User: How can a binder cover a mostly helical surface where aromatic and aliphatic side chains sit among polar and charged ones? The target is a DUF1799 domain-containing protein from Oceanospirillum sediminis.

Target sequence: MDVLPENWLALQIFLQCQTQWRVIAGMGGAFYQGLDYPSVDVVIRLQAPKKKRRKTFQAVQLIEQGALSRINEKN

Starting minibinder: QNSLSLKELITLAAVRIIALINFGPGDEDEAKAAAHKFAQVLKKEGGYDAEEVEKKLEEFVEKVFKKKDKNVDTDKKIFNEVFQ

A model of the two together, with the target as the first chain:
């Protein structure tokens, strides 16, 4: 994991993307599949320095992975 | 990535805990459980004061739950206060 200095920026981007989850909804609740990465890319291009975009995206994915397992576990 | 500094690992754990708080049915107990799991990983890796890190992450979680503003800058300030 090489996505270290950008963790707080990645968190901010992750939180800005919370309307962009791919979701399968049913009567038993929602199942979250993951963030829409073209949408995440748009936010990264607006918020992250050009040289840090790959590392920022990788950090967003690590944050997503942790959130996704917990979100689906409770639903 | 083969290794991260301890501070970088703790920062990643903290931001993942904040993400859980904001998007899951994550309550304070769930956030502290995540801190505990992270500390257990540190203990297995060796060379870290896992118990001190867990206590500081729990203090971080408690302060984040007491804040009124849901703002990343506030979370970062709390983290820096707890971890110096």
């Amino acid at each position: 994991m090489d996505v270290l200095p950008e963790n707080w920026l990645a968190l901010q981007i992750f939180l800005q993307c919370q309307t962009q989850w791919r979701v399968i909804a049913g009567m038993g609740g929602a199942f979250y599949q993951g963030l829409d990465y073209p949408s995440v890319d748009v936010v990264i291009r607006l918020q992250a320095p050009k040289k840090k975009r790959r590392k920022t995206f990788q950090a967003v994915q690590l944050i997503e992975q942790g959130a996704l397992s917990r979100i689906n576990e409770k639903n | 990535q083969n290794s991260l500094s301890l501070k970088e690992l703790i920062t990643l754990a903290a931001v993942r805990i904040i993400a859980l708080i904001n998007f899951g049915p994550g309550d304070e107990d769930e956030a502290k459980a995540a801190a505990h799991k992270f500390a257990q990983v540190l203990k297995k890796e060796g060379g870290y004061d896992a118990e001190e890190v867990e206590k500081k992450l729990e203090e971080f979680v408690e302060k984040v739950f007491k804040k009124k503003d849901k703002n990343v800058d506030t979370d970062k300030k709390i983290f820096n206060e707890v971890f110096q």

Advisor: It has to shield the greasy groups without stranding the polar ones. Initially, binder helix 1 lies along target W8, L11, F14 and I63, helix 4 also meets W8, and helix 2 reaches target R70 and K74. All structures and outcomes here are computed predictions, not measurements. Each step edits the baseline, the best binder so far.

User: What comes of E to Q at position 8, A to G at 34 and F to L at 79?

Advisor: The variant is predicted to bind worse. Binder E8 rests against target L4 and binder F79 against target W8 in the baseline, but the variant has no reliable placement. Less cover for W8, or glycine loosening helix 2, could be responsible.

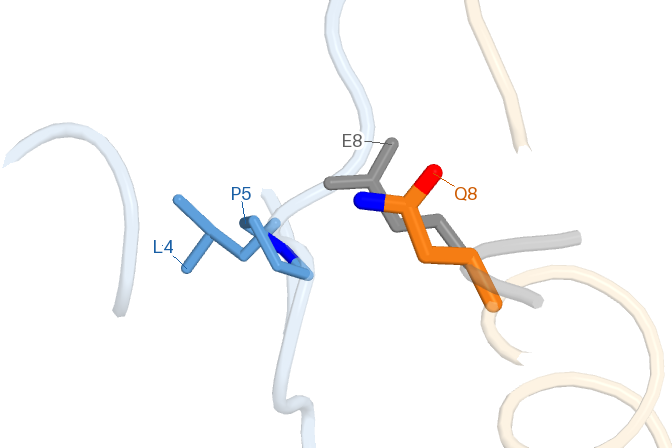
E to Q at position 8 beside target L4 and P5, with the old side chain gray, the new orange and target residues blue. These views use one predicted model apiece and draw its polar contacts as dashes; some don't hold up in repeat predictions, and the text doesn't count them.

User: And Q to N at position 1, R to L at 16 and N to G at 22?

Advisor: These are expected to hurt. Binder Q1 and R16 normally hydrogen-bond to the target backbone at M1 and L62, while binder N22 touches target L15. Leucine's side chain cannot hydrogen-bond, though the uncertain docking leaves the cause open.

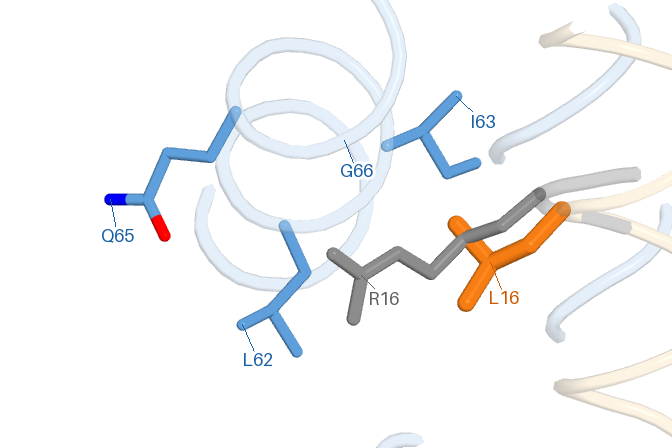
R to L at position 16, near target L62 and I63.

User: What about E to S at position 8?

Advisor: It is predicted to be tolerated, without displacing the baseline. Serine only grazes target L4 and N7, and binder E30 loses its salt bridge to target R70. Glutamate's packing on L4 seems dispensable.

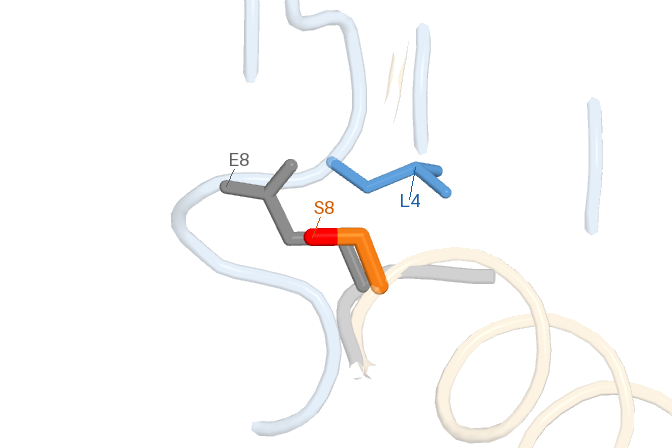
E to S at position 8, beside target L4.

User: V to I at position 15, R to D at 16 and F to D at 79?

Advisor: This is a poorer predicted binder, with no dependable pose. Baseline V15 nestles among target N7, W8, L11 and I63, where isoleucine may be crowded. The aspartates would also put charge on short side chains beside nonpolar target I63 and W8.

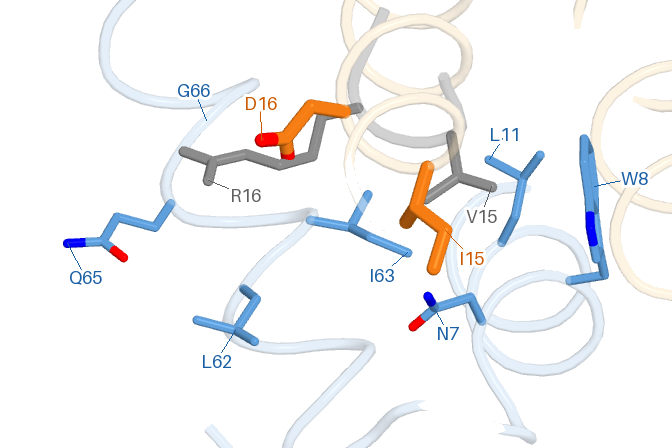
V to I at position 15 and R to D at 16, overlaid on the baseline pose near target W8, L11 and I63.

User: K to F at position 76 alone?

Advisor: That edit is predicted to be damaging. The helix 4 lysine lies against target W8, and although pairing aromatic rings sounds attractive, no convincing complex emerges. The contacts do not explain why.

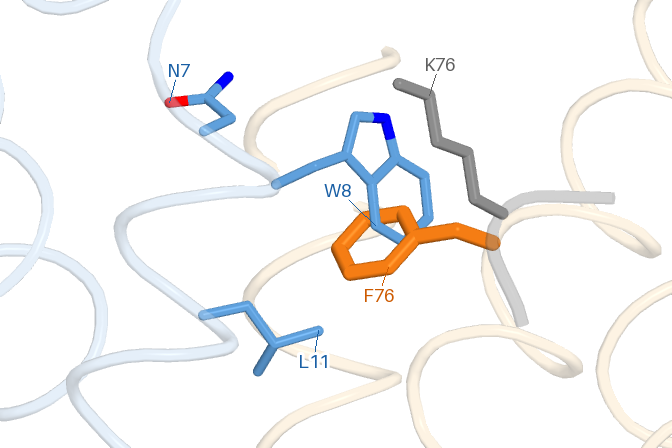
K to F at position 76, overlaid on the baseline pose near target W8.

User: Q to N at position 1, T to S at 11 and A to G at 19?

Advisor: Together they are expected to hurt, and the docking becomes unclear. In the baseline, binder T11 meets target N7 and W8, and binder A19 meets target F14. Glycine removes that methyl contact and may weaken helix 1, but no edit is isolated.

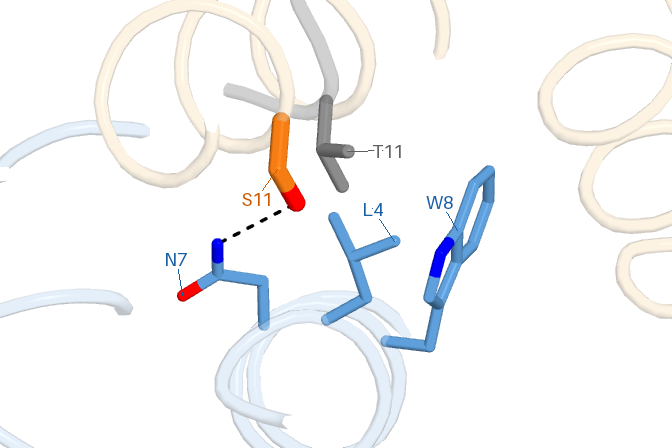
T to S at position 11, near target L4, N7 and W8.

User: T to W at position 11, V to I at 72 and D to E at 75?

Advisor: The result is predicted to bind worse, with no settled pose. Binder T11 and V72 touch target W8, and binder D75 brushes it. Enlarging all three may overcrowd that ring.

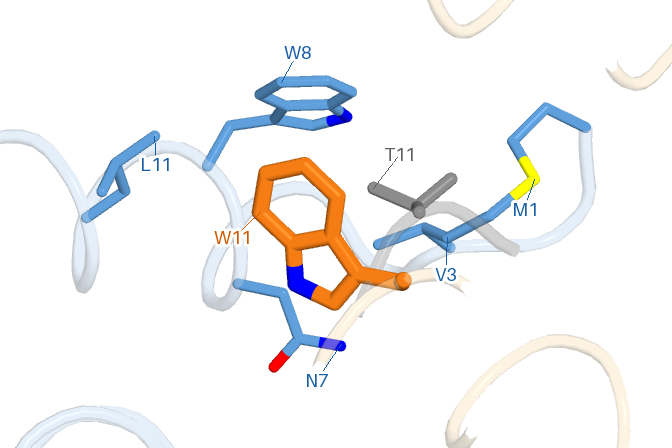
T to W at position 11, near target N7, W8 and L11.

User: F to V at position 23?

Advisor: This is predicted to be advantageous and becomes the baseline. In the loop after helix 1, valine keeps phenylalanine's contacts with target F14 and I71 while trading Q18 for A67. Binder E30 also gains packing against target R70. The smaller hydrophobe may let this end seat closer.

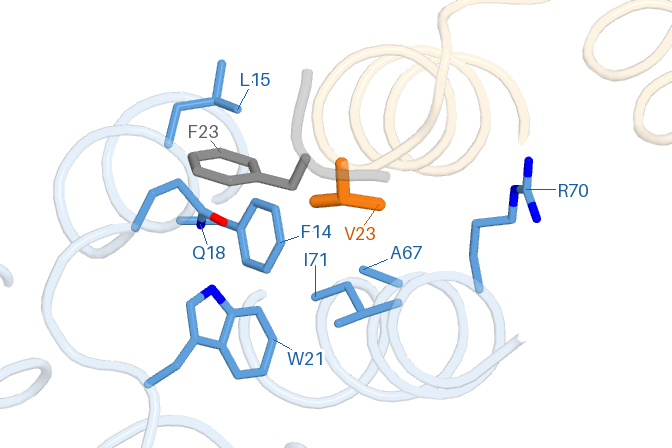
F to V at position 23, among target F14, Q18, A67 and I71.

User: And T to S at position 11 by itself?

Advisor: It is expected to help and is carried forward. Where threonine leans on target N7 and W8, serine touches L4 and hydrogen-bonds to W8. Losing the methyl may free the hydroxyl to reorient. Its earlier setback may therefore reflect the accompanying edits or the older baseline.

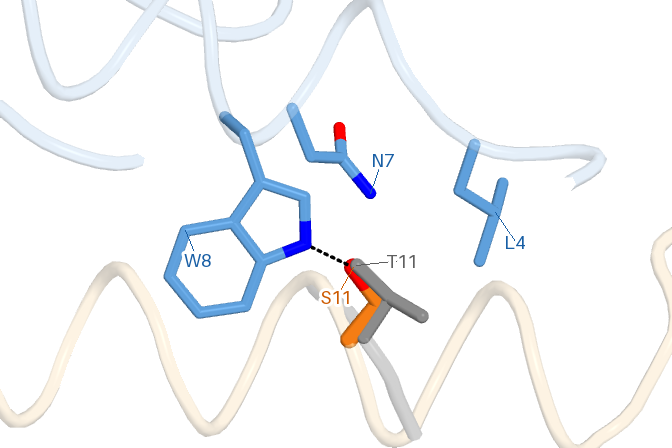
T to S at position 11, beside target L4, N7 and W8.

User: G to P at position 26, E to V at 58 and K to E at 76?

Advisor: This is a better predicted binder, so all three stay. Binder positions 26 and 58 make no consistent target contact before or after. Glutamate, like lysine, lies against target W8, and binder D73 gains a hydrogen bond to target Q12. Proline might stiffen its loop, but the credit cannot be divided.

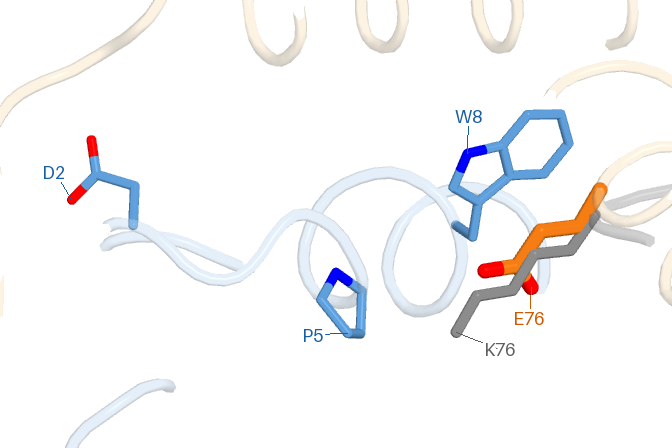
K to E at position 76, near target D2, P5 and W8.

User: E to L at position 76?

Advisor: Leucine is predicted to be damaging. It retains target W8 and adds V3, but helix 1 contacts shift: despite gains elsewhere, binder L12, V15 and N22 lose target N7, W8 and L15, respectively. Taken with phenylalanine, this suggests position 76 prefers a polar tip.

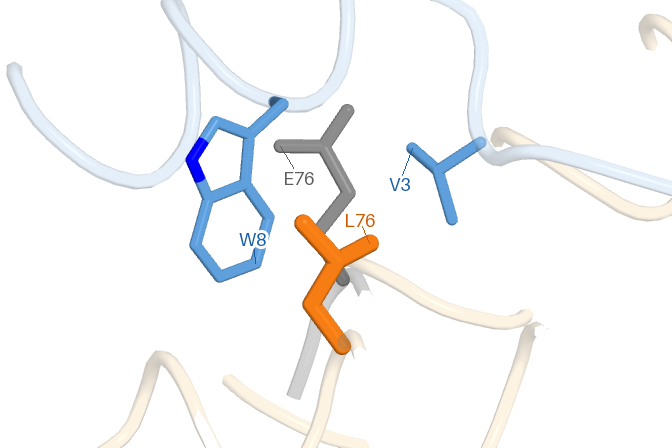
E to L at position 76, beside target V3 and W8.

User: E to R at position 76?

Advisor: The reversal is predicted to be neutral, and glutamate stays. Arginine still covers target W8, though binder D73 loses its bond to target Q12. A long side chain with a charged end seems to matter more than the sign.

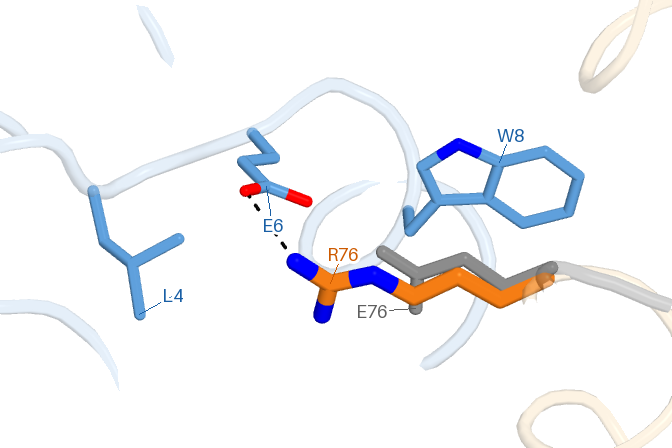
E to R at position 76, near target L4, E6 and W8.

User: K to R at positions 7 and 55, with D to S at 73?

Advisor: The combination is predicted to bind better and becomes the baseline. Binder position 7 loses a faint contact with target L4, binder 55 stays off the interface, and serine gives up the bond to target Q12, merely skimming L4. Binder E76 replaces E8 against target L4. These contacts offer no clear reason for the gain.

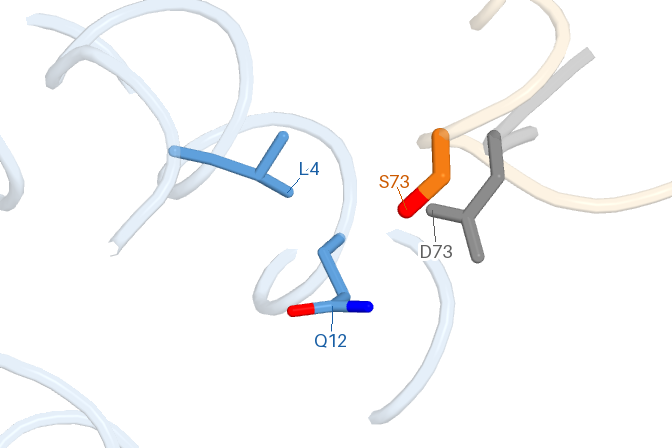
D to S at position 73, with target L4 and Q12.

User: E to R at position 30?

Advisor: It is predicted to be tolerated, leaving the baseline unchanged. This helix 2 residue still lies against target R70, but its salt bridge moves to target E73. The new pairing may offset the repulsion between arginines.

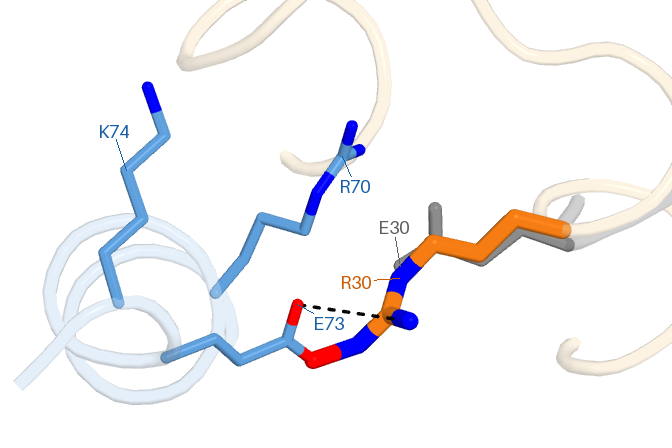
E to R at position 30, near target R70, E73 and K74.

User: A to V at position 19, V to N at 23 and E to W at 30?

Advisor: These are expected to hurt badly, leaving no credible pose. Valine may crowd target F14, asparagine brings polarity to the patch around target A67 and I71, and tryptophan cannot keep the salt bridge to target R70.

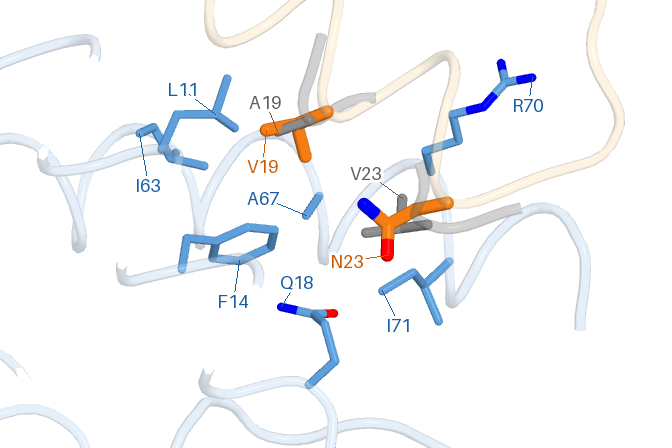
V to N at position 23 and A to V at 19, near target F14, A67 and I71.

User: E to L at position 8, R to G at 16 and F to R at 60?

Advisor: That is a far poorer predicted binder, and its placement is unresolved. Baseline E8 has a backbone hydrogen bond with target N7, which leucine could in principle keep. Likelier costs are losing binder R16's hold on target L62 and I63, and replacing binder F60's ring beside target W8 with a charge.

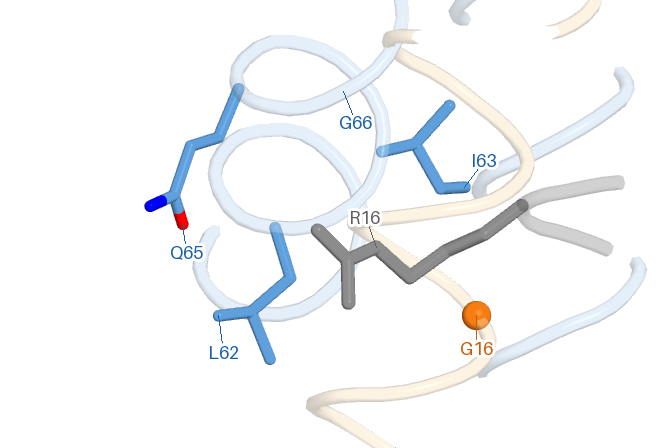
R to G at position 16, overlaid on the baseline pose near target L62 and I63.

User: L to Y at position 12, V to A at 15 and E to D at 76?

Advisor: The variant is predicted to bind far worse, with no trustworthy docking. Tyrosine may be too bulky for leucine's place between target N7 and L62, while alanine and aspartate both shorten side chains that cover target W8.

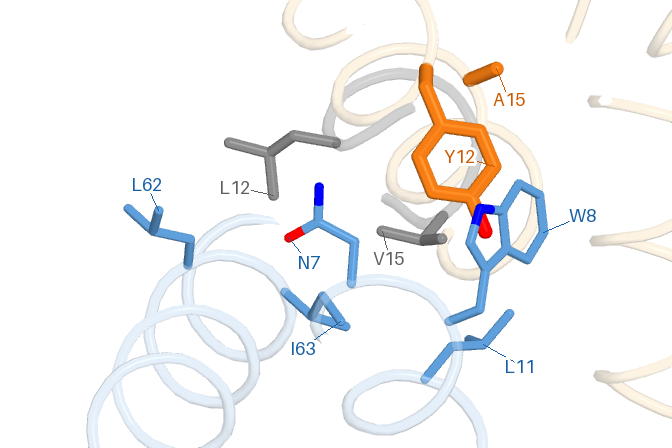
V to A at position 15 and L to Y at 12, overlaid on the baseline pose near target N7, W8 and L62.

User: Which design comes out best?

Advisor: The baseline from step 13, which is predicted to bind far better than the start, with a confidently modelled interface. It carries R7, S11, V23, P26, R55, V58, S73 and E76.

Final sequence: QNSLSLRELISLAAVRIIALINVGPPDEDEAKAAAHKFAQVLKKEGGYDAEEVERKLVEFVEKVFKKKDKNVSTDEKIFNEVFQ

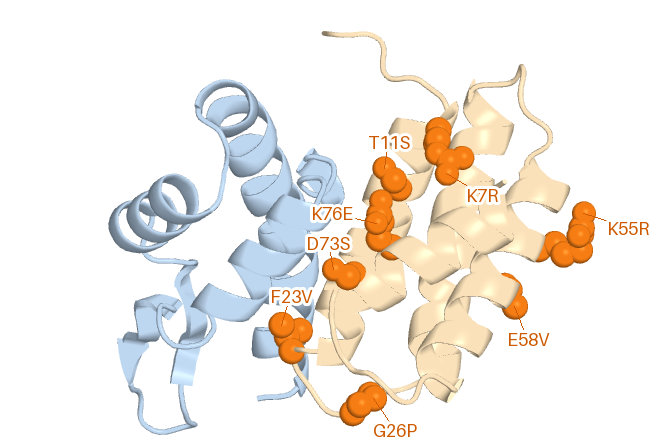
The final complex, with the target pale blue, the binder pale orange and side chains differing from the start as orange spheres.

User: What does this target want from a binder?

Advisor: The predictions favor enclosing target W8 with binder A14, V15, F60, V72 and F79, edged by D75 and E76. Binder L12, I18 and A19 extend the nonpolar face, while R16 bonds to the target backbone. Most of these roles rest on contacts or combined edits.

Single edits support a small hydroxyl at binder position 11, a compact hydrophobe at 23 and a long, charged side chain at 76. Either charge appears acceptable at 30 and 76. The predictions disfavor hydrophobes at 76, along with combinations that crowd or uncover target W8, put glycine into helices, or make nonpolar contacts polar.